# A nanobody against a yeast Impact N-terminal domain

Target, an Impact N-terminal domain-containing protein from Saccharomycetales: MNESELLVDRKSKFQGRCCTLTNRTKIDEILQNLLENDKRVRKASHPHMYAWRIGATEQGSSDNGENGAGQRLLTLLHQANVVNVLVIVTRWYGGIPLGSSRFRHISSTAVASLKKGGFLP

Starting nanobody (VHH): QVKLQQSGGGLVQPGGSLRLSCAASESIHPDYIVGWYRQAPGNQRELVATINYFGRTKYADSVKGRFTISRDNAKNTVYLQMNNLEPGDTAVYYCNLRNRFDTTGKENYWGQGTQVTVSS

The two are predicted to dock like this:
């Protein structure tokens, strides 16, 4: 998977990931493999907030315990007109509430991963 | 706090062209949309064009085909190319930077305005 750099703010950490997705039944396998292969992700407070699009009509998202995160990511994919993609953001909570800044970091790390994956220029 | 510095504008004859620039004091975050608005004397401020972080644009019907909004993310600058200008385009033009997800209005920034006058 294509990974963003780690973004750190007030001890919280964020990392975006993305990959090509052409079959929605692969999502659970992708998430399971991420958890099995990365000990740091298993220890995250929110291991896989995500959104996906396949073609023009198939889409979905998951907040993974961070209210609004999934929809924020799905909106981002629509605004960017990116399809056939799964984007995932991992957060490690640092003990200090970030308020609205957490959504900015979710967006920023998602965009960075999409650029690395060639989904964005 | 983001500051928006506008440049360009001035007096031009009908059929002429102008290019407006709007430079942001810092990098424009993906959550923000940039727009150009204009206000003629006695009228309400109206939307001219918008461009999102990803380059997707929208235009007012009155300027479609004549105006082009663009952005250079490396320079934190947004442009409005105005071609085939008409006297009805005479107005003060404002650039605007707004967070699409902010319901409080605190993340909404305006440039200082620049006069565009189309006159023979």
């Amino acid at each position: 998977m294509n990974e963003s750099e780690l973004l750190v703010d007030r001890k919280s950490k964020f990392q975006g990931r993305c990959c090509t997705l052409t079959n929605r039944t692969k999502i659970d396998e992708i998430l399971q493999n991420l958890l099995e292969n990365d000990k740091r992700v298993r220890k995250a407070s929110h291991p896989h907030m995500y959104a996906w699009r396949i073609g023009a009509t198939e889409q979905g998202s998951s907040d993974n315990g961070e209210n609004g995160a999934g929809q924020r990511l799905l909106t981002l994919l629509h605004q960017a007109n990116v399809v056939n993609v799964l984007v995932i953001v991992t957060r490690w909570y640092g003990g200090i509430p970030l308020g609205s800044s957490r959504f900015r970091h979710i967006s920023s790390t998602a965009v960075a991963s999409l650029k690395k994956g060639g989904f964005l220029p | 706090q983001v500051k928006l510095q506008q440049s360009g504008g001035g007096l031009v004859q009908p059929g002429g062209s102008l290019r407006l620039s709007c430079a942001a004091s810092e990098s424009i975050h993906p959550d923000y949309i940039v727009g150009w608005y204009r206000q003629a004397p006695g009228n309400q401020r109206e939307l001219v064009a918008t461009i999102n972080y990803f380059g997707r644009t929208k235009y007012a019907d009155s300027v479609k085909g004549r105006f082009t909004i663009s952005r250079d993310n490396a320079k934190n600058t947004v442009y409005l190319q105005m071609n085939n200008l008409e006297p009805g385009d005479t107005a003060v033009y404002y650039c605007n930077l707004r967070n699409r997800f902010d319901t409080t209005g605190k993340e909404n920034y305006w440039g200082q305005g620049t006069q565009v006058t189309v006159s023979s």

The site was a largely helical surface of the target. It combined a hydrophobic patch (L76, A80, V111 and L120) with polar side chains (Q79, S107 and S108) and basic ones (R72, R104 and K115). The nanobody's CDR2 covered the patch with F54, CDR1 lay along R104 to V111, and CDR3 reached R72, T75, Q79 and R104. Residues are numbered sequentially along each chain, without an antibody numbering scheme.

All structures and shifts in binding described here were predicted by computer, and none was measured. Each mutant was compared with the parent sequence, meaning the best design at that point.

## CDR3 against the target's R72, Q79 and R104

The first mutant was N99F/E107L. The binder's N99 had only grazed the target's R104, while E107 formed a salt bridge with it. The result was a large predicted loss, and the parent sequence was kept. The mutant could not be placed reliably on the target, so its contacts were unknown. A bulky ring at 99 may have disturbed the loop, or removing the charge at 107 may have been costly, but the two effects could not be separated.

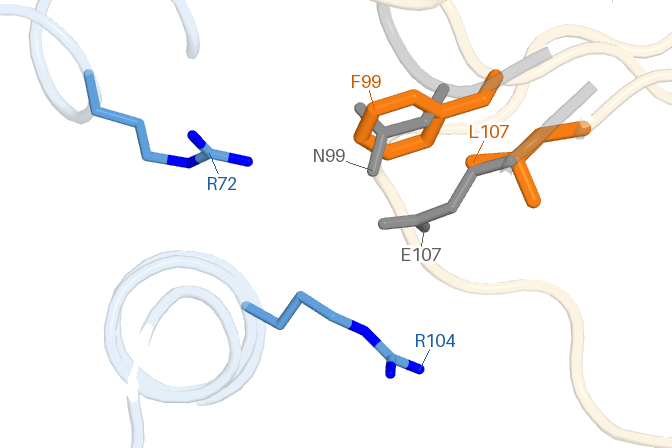
N99F/E107L near the target's R72 and R104, with old side chains in gray, new ones in orange and target residues in blue. Only one of the repeated predictions is pictured each time, with dashes for its possible hydrogen bonds; the text goes by what most predictions agree on, which may be fewer bonds.

F101L replaced a binder ring that rested against the target's R72 and T75. It was predicted to destabilize the complex strongly and was dropped. No dependable binding arrangement emerged. An aromatic face can lie flat along an arginine side chain, and the smaller, branched leucine may have been a poor substitute in this loop as it then stood.

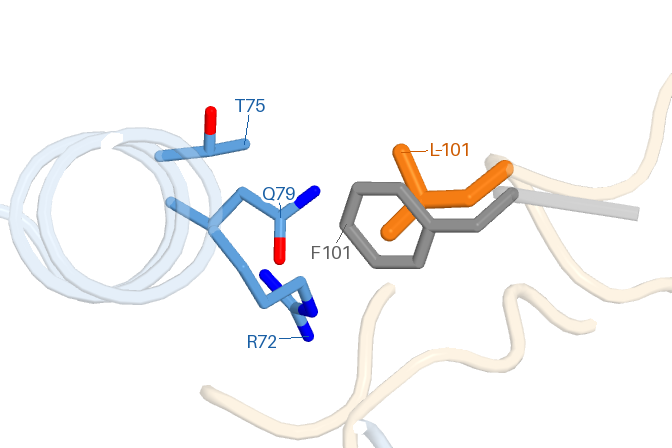
F101L with the target's R72, T75 and Q79.

In R100L/T103I, the binder's R100 had lain against the target's Q79, and T103 had made no persistent contact. This pair gave a predicted gain and became the parent sequence. L100 only brushed Q79 and I103 stayed clear of the target, but the binder's N52 acquired another hydrogen bond to Q79. Removing a positive charge near a basic surface may have helped, although neither change was tested alone.

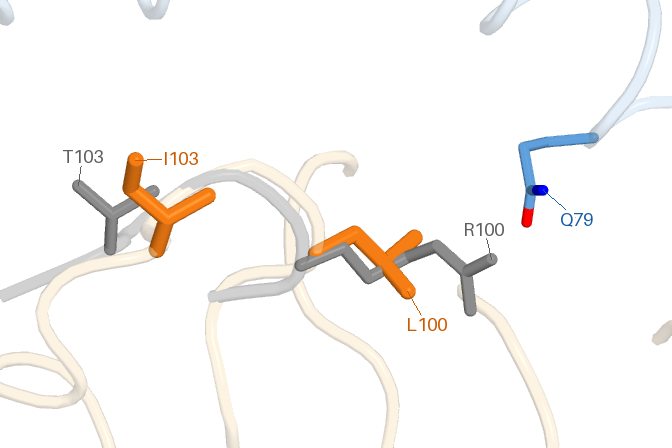
R100L/T103I with the target's Q79.

## CDR2 beside N81, and CDR3 beside R72

R56I altered a CDR2 arginine that leaned on the target's N81. Predicted binding was essentially unchanged, so R56 stayed. The isoleucine made only a glancing contact with the target's Q79. That suggested the arginine's contact at this edge of the site contributed little on balance.

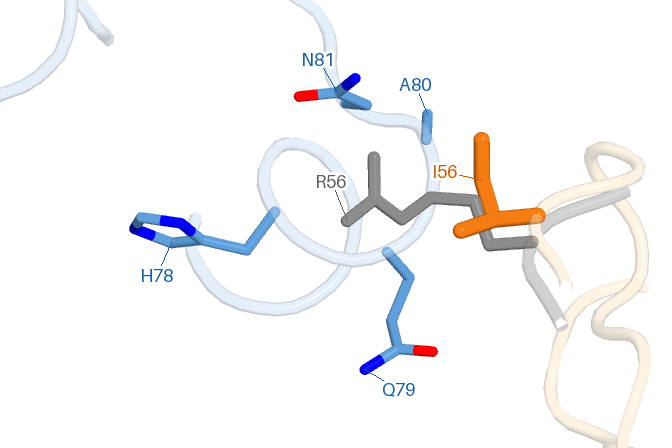
R56I beside the target's H78, Q79, A80 and N81.

F101L was then tried in the parent sequence carrying L100 and I103, where F101 still met the target's R72 and T75. A large predicted loss followed, and the phenylalanine was retained. Again the model could not settle on a placement, so the neighboring CDR3 changes had apparently not made room for leucine.

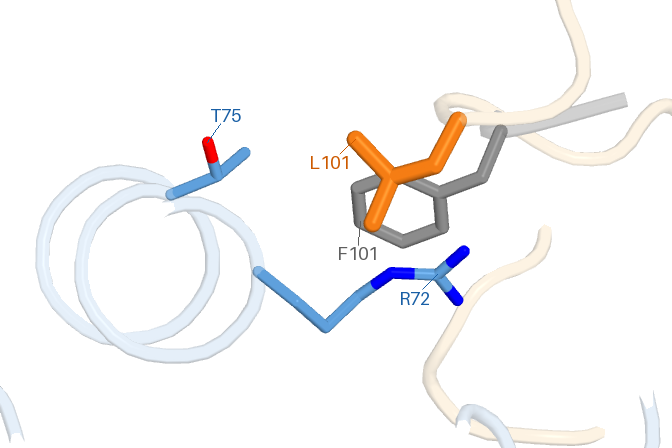
F101L next to the target's R72 and T75.

## CDR1 along R104 and S108, and CDR3 along T75

H29G removed a well-connected CDR1 side chain. The histidine had lain against the target's R104 and formed hydrogen bonds to its backbone and to S108. The change was predicted to stabilize the complex and was carried forward. G29 made no lasting contact, and the salt bridge from the binder's D31 to the target's R72 also disappeared, so the contacts did not explain the gain. Glycine allows backbone angles that other residues resist, and it may have relieved strain in the loop.

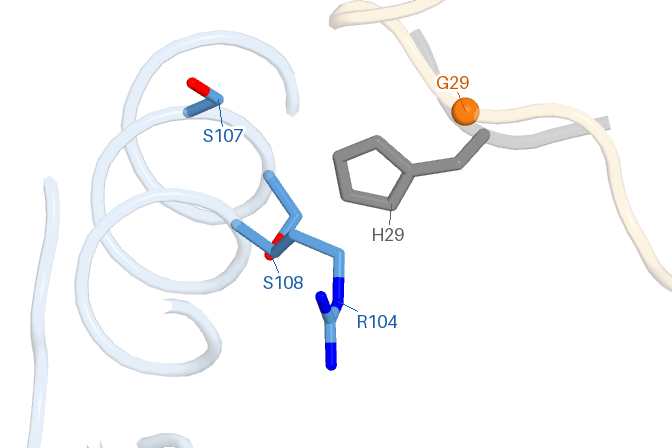
H29G with the target's R104, S107 and S108.

With G29 in place, F101L once more exchanged the ring that touched the target's R72 and T75. The predicted loss was large, and the parent sequence stood. This time the leucine could be placed, and it touched the same residues. Reaching the same neighbors was evidently not enough, perhaps because leucine covered them less well or supported CDR3 differently.

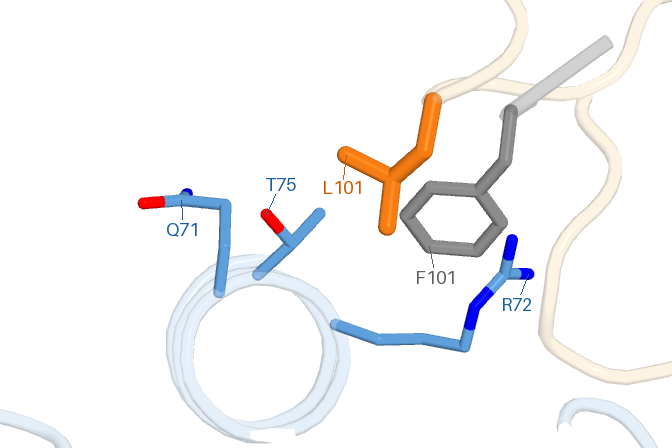
F101L among the target's Q71, R72 and T75.

L100F enlarged the binder side chain that sat against the target's Q79. It made no appreciable difference to predicted binding, and leucine was kept. The ring reached T75 as well as Q79. Position 100 seemed to have room for either hydrophobic residue, with no reward for the extra surface.

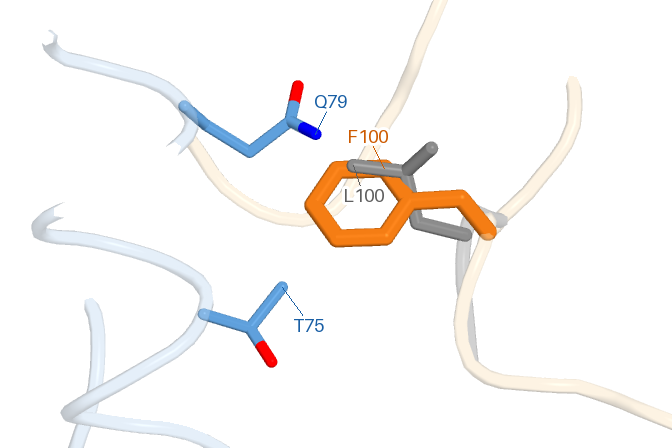
L100F with the target's T75 and Q79.

Y32D changed a CDR1 tyrosine that made only slight contact with the target's R104. A predicted gain made this mutant the new parent sequence. D32 had no consistent partner in that model, so no direct contact accounted for the result. A negative charge near R104 could have helped through longer-range attraction.

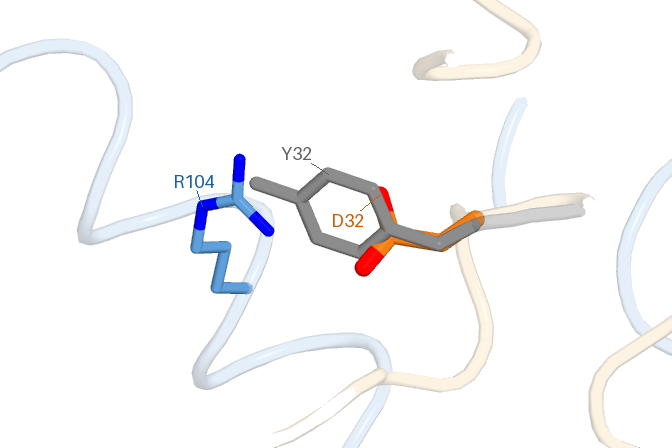
Y32D near the target's R104.

F101L was next applied to the parent sequence containing D32, with F101 still against the target's R72 and T75. It was predicted to destabilize the complex severely and was set aside. Leucine kept those contacts, and the binder's D31 moved against R72 and regained its salt bridge. Even that ion pair did not offset whatever the ring had supplied in this setting.

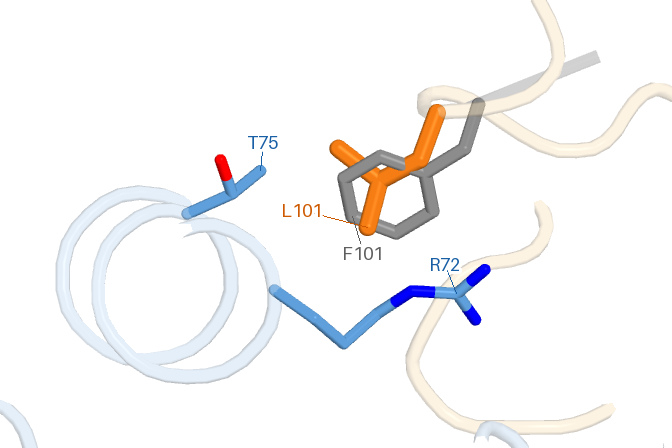
F101L against the target's R72 and T75.

## CDR1 and CDR2 around the hydrophobic patch

P30Y/D32Y/R56Y placed tyrosines at three binder positions. P30 had rested on the target's S107 and V111, and D32 had no regular partner. R56 had touched N81 and donated a hydrogen bond to the backbone of H78. The mutant showed a predicted loss and was not adopted.

Y30 contacted the target's L76 and S107, with a hydrogen bond to the latter, while Y32 stayed unengaged. Y56 lay against A80 and N81 and bonded to the A80 backbone. Meanwhile, the binder lost the hydrogen bond from D31 to S107 and the salt bridge from E107 to R104. Undoing the favorable Y32D change probably contributed, and Y30 may have crowded D31, but the blame could not be assigned to one position.

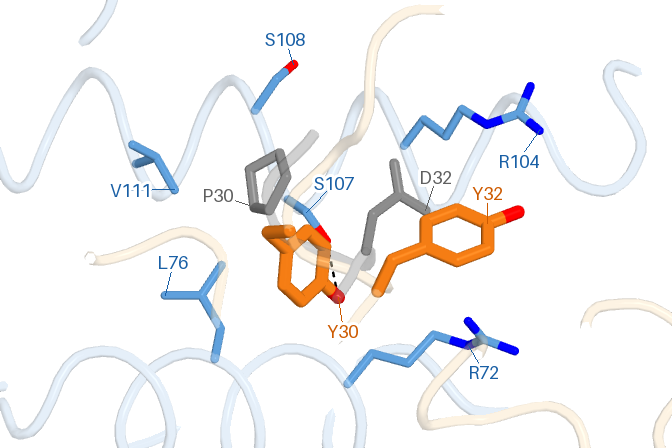
P30Y and D32Y with the target's R72, L76, R104, S107, S108 and V111.

D31K/F54H changed the binder aspartate that hydrogen-bonded to the target's S107, along with the phenylalanine nestled among L76, Q79, A80, V111 and L120. The predicted loss was severe, and both original residues were kept. No trustworthy model of the complex was obtained. Lysine would have put a positive charge near the target's R72, and histidine a polar ring into the hydrophobic patch. Either could have been responsible.

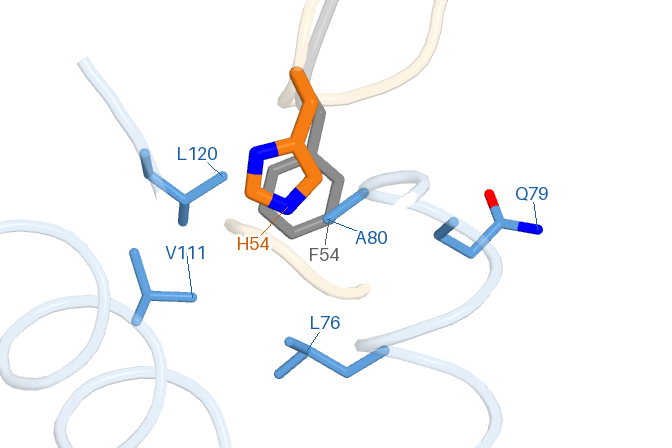
F54H, laid onto the earlier design's pose, among the target's L76, Q79, A80, V111 and L120.

## CDR1 at V111, and CDR3 toward S100 and F103

P30V/N99V/F101L spanned two loops. The binder's P30 had touched the target's S107 and V111, N99 had skimmed R104, and F101 had lain on R72 and T75. Together the changes were predicted to stabilize the complex, and all three entered the parent sequence.

V30 added contact with the target's S108, and V99 remained at the fringe of R104. L101 now sat against the target's S100, while L100 moved from Q79 to R72. The salt bridge from D31 to R72 and the hydrogen bond from Y53 to K115 both returned, and the salt bridge from E107 to R104 was lost. These shifts suggested that CDR3 had rearranged, with L100 taking over at R72 and leucine at 101 finding a different role. That would explain why F101L, so costly alone, was acceptable here, though it remained unclear which valine made the difference or whether both were needed.

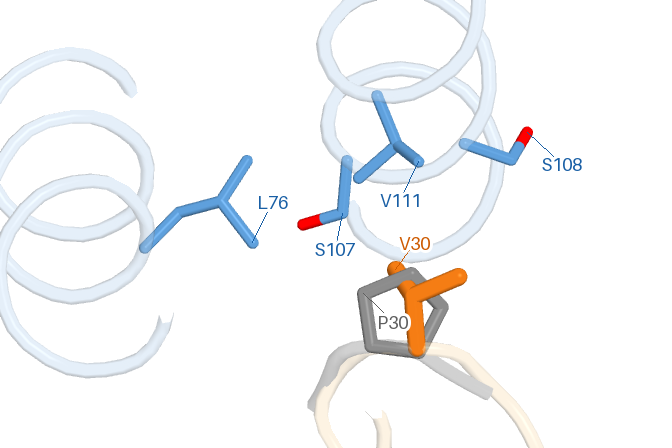
P30V with the target's L76, S107, S108 and V111.

D102M replaced a CDR3 aspartate that lay against the target's F103 and made a hydrogen bond through its backbone to R72. This brought a predicted loss, so D102 remained. Methionine touched the target's S100 instead, and both earlier contacts were gone. Since a backbone bond does not require a particular side chain, the aspartate probably helped by shaping the loop or by complementing the nearby positive charge.

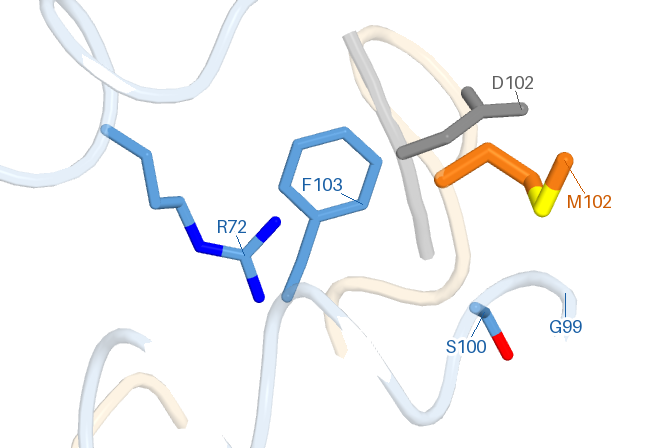
D102M with the target's R72, G99, S100 and F103.

K106S shortened a CDR3 lysine that had no sustained contact with the target. The predicted effect was neutral, and the parent sequence was left as it was. Serine made no contact either, consistent with a position outside the interface.

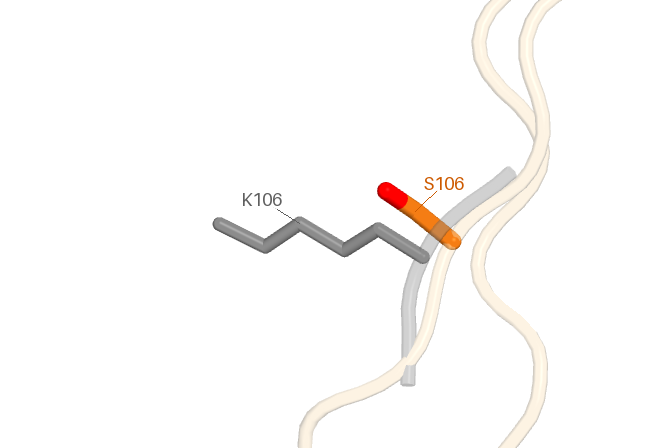
K106S, with no target residue close enough to be drawn.

## The resulting complex

The best design carried H29G/P30V/Y32D/N99V/R100L/F101L/T103I: QVKLQQSGGGLVQPGGSLRLSCAASESIGVDDIVGWYRQAPGNQRELVATINYFGRTKYADSVKGRFTISRDNAKNTVYLQMNNLEPGDTAVYYCNLRVLLDITGKENYWGQGTQVTVSS

It showed a large predicted gain over the starting nanobody, and its interface was modelled with confidence. In this model, two residues that had made no contact when introduced were engaged. The binder's D32 formed a salt bridge with the target's R104, and I103 rested against the loop residues N67 and G68.

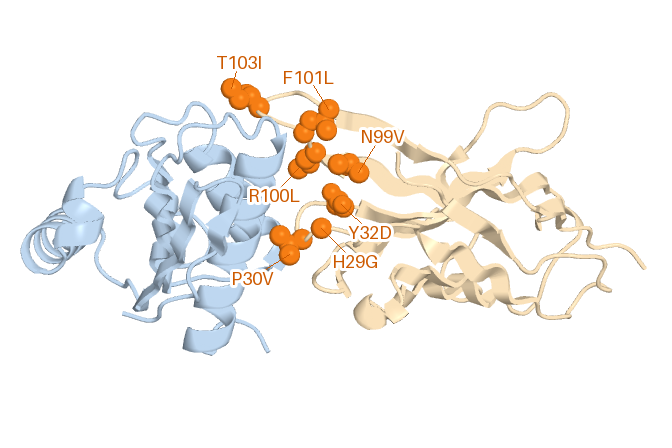
The whole final complex, with the target in pale blue, the binder in pale orange and side chains that differ from the start as orange spheres.

## What this target wants from a binder

The predictions favored a hydrophobic anchor with polar and acidic residues around it. The binder's F54 filled the patch formed by the target's L76, A80, V111 and L120, although it was never changed alone. Beside it, N52 hydrogen-bonded to Q79 and Y53 to K115. In CDR1, the favored combination was glycine at 29, a compact hydrophobic residue at 30 against V111, and aspartates at 31 and 32 facing R72 and R104.

In CDR3, the predictions favored a hydrophobic residue at 100 and aspartate at 102. Position 101 depended on context: phenylalanine was preferred while it lay on the target's R72 and T75, and leucine was favored only together with V30 and V99. Positions 56 and 106 each tolerated a substitution without benefit.

The predictions argued against F101L alone, methionine at 102, and the combinations N99F/E107L, P30Y/D32Y/R56Y and D31K/F54H. By inference, positive charge near the target's arginines and polar groups in its hydrophobic patch are best avoided. Added contacts were an unreliable guide, since L100F gained contact to no effect and H29G gave up its hydrogen bonds for a predicted gain.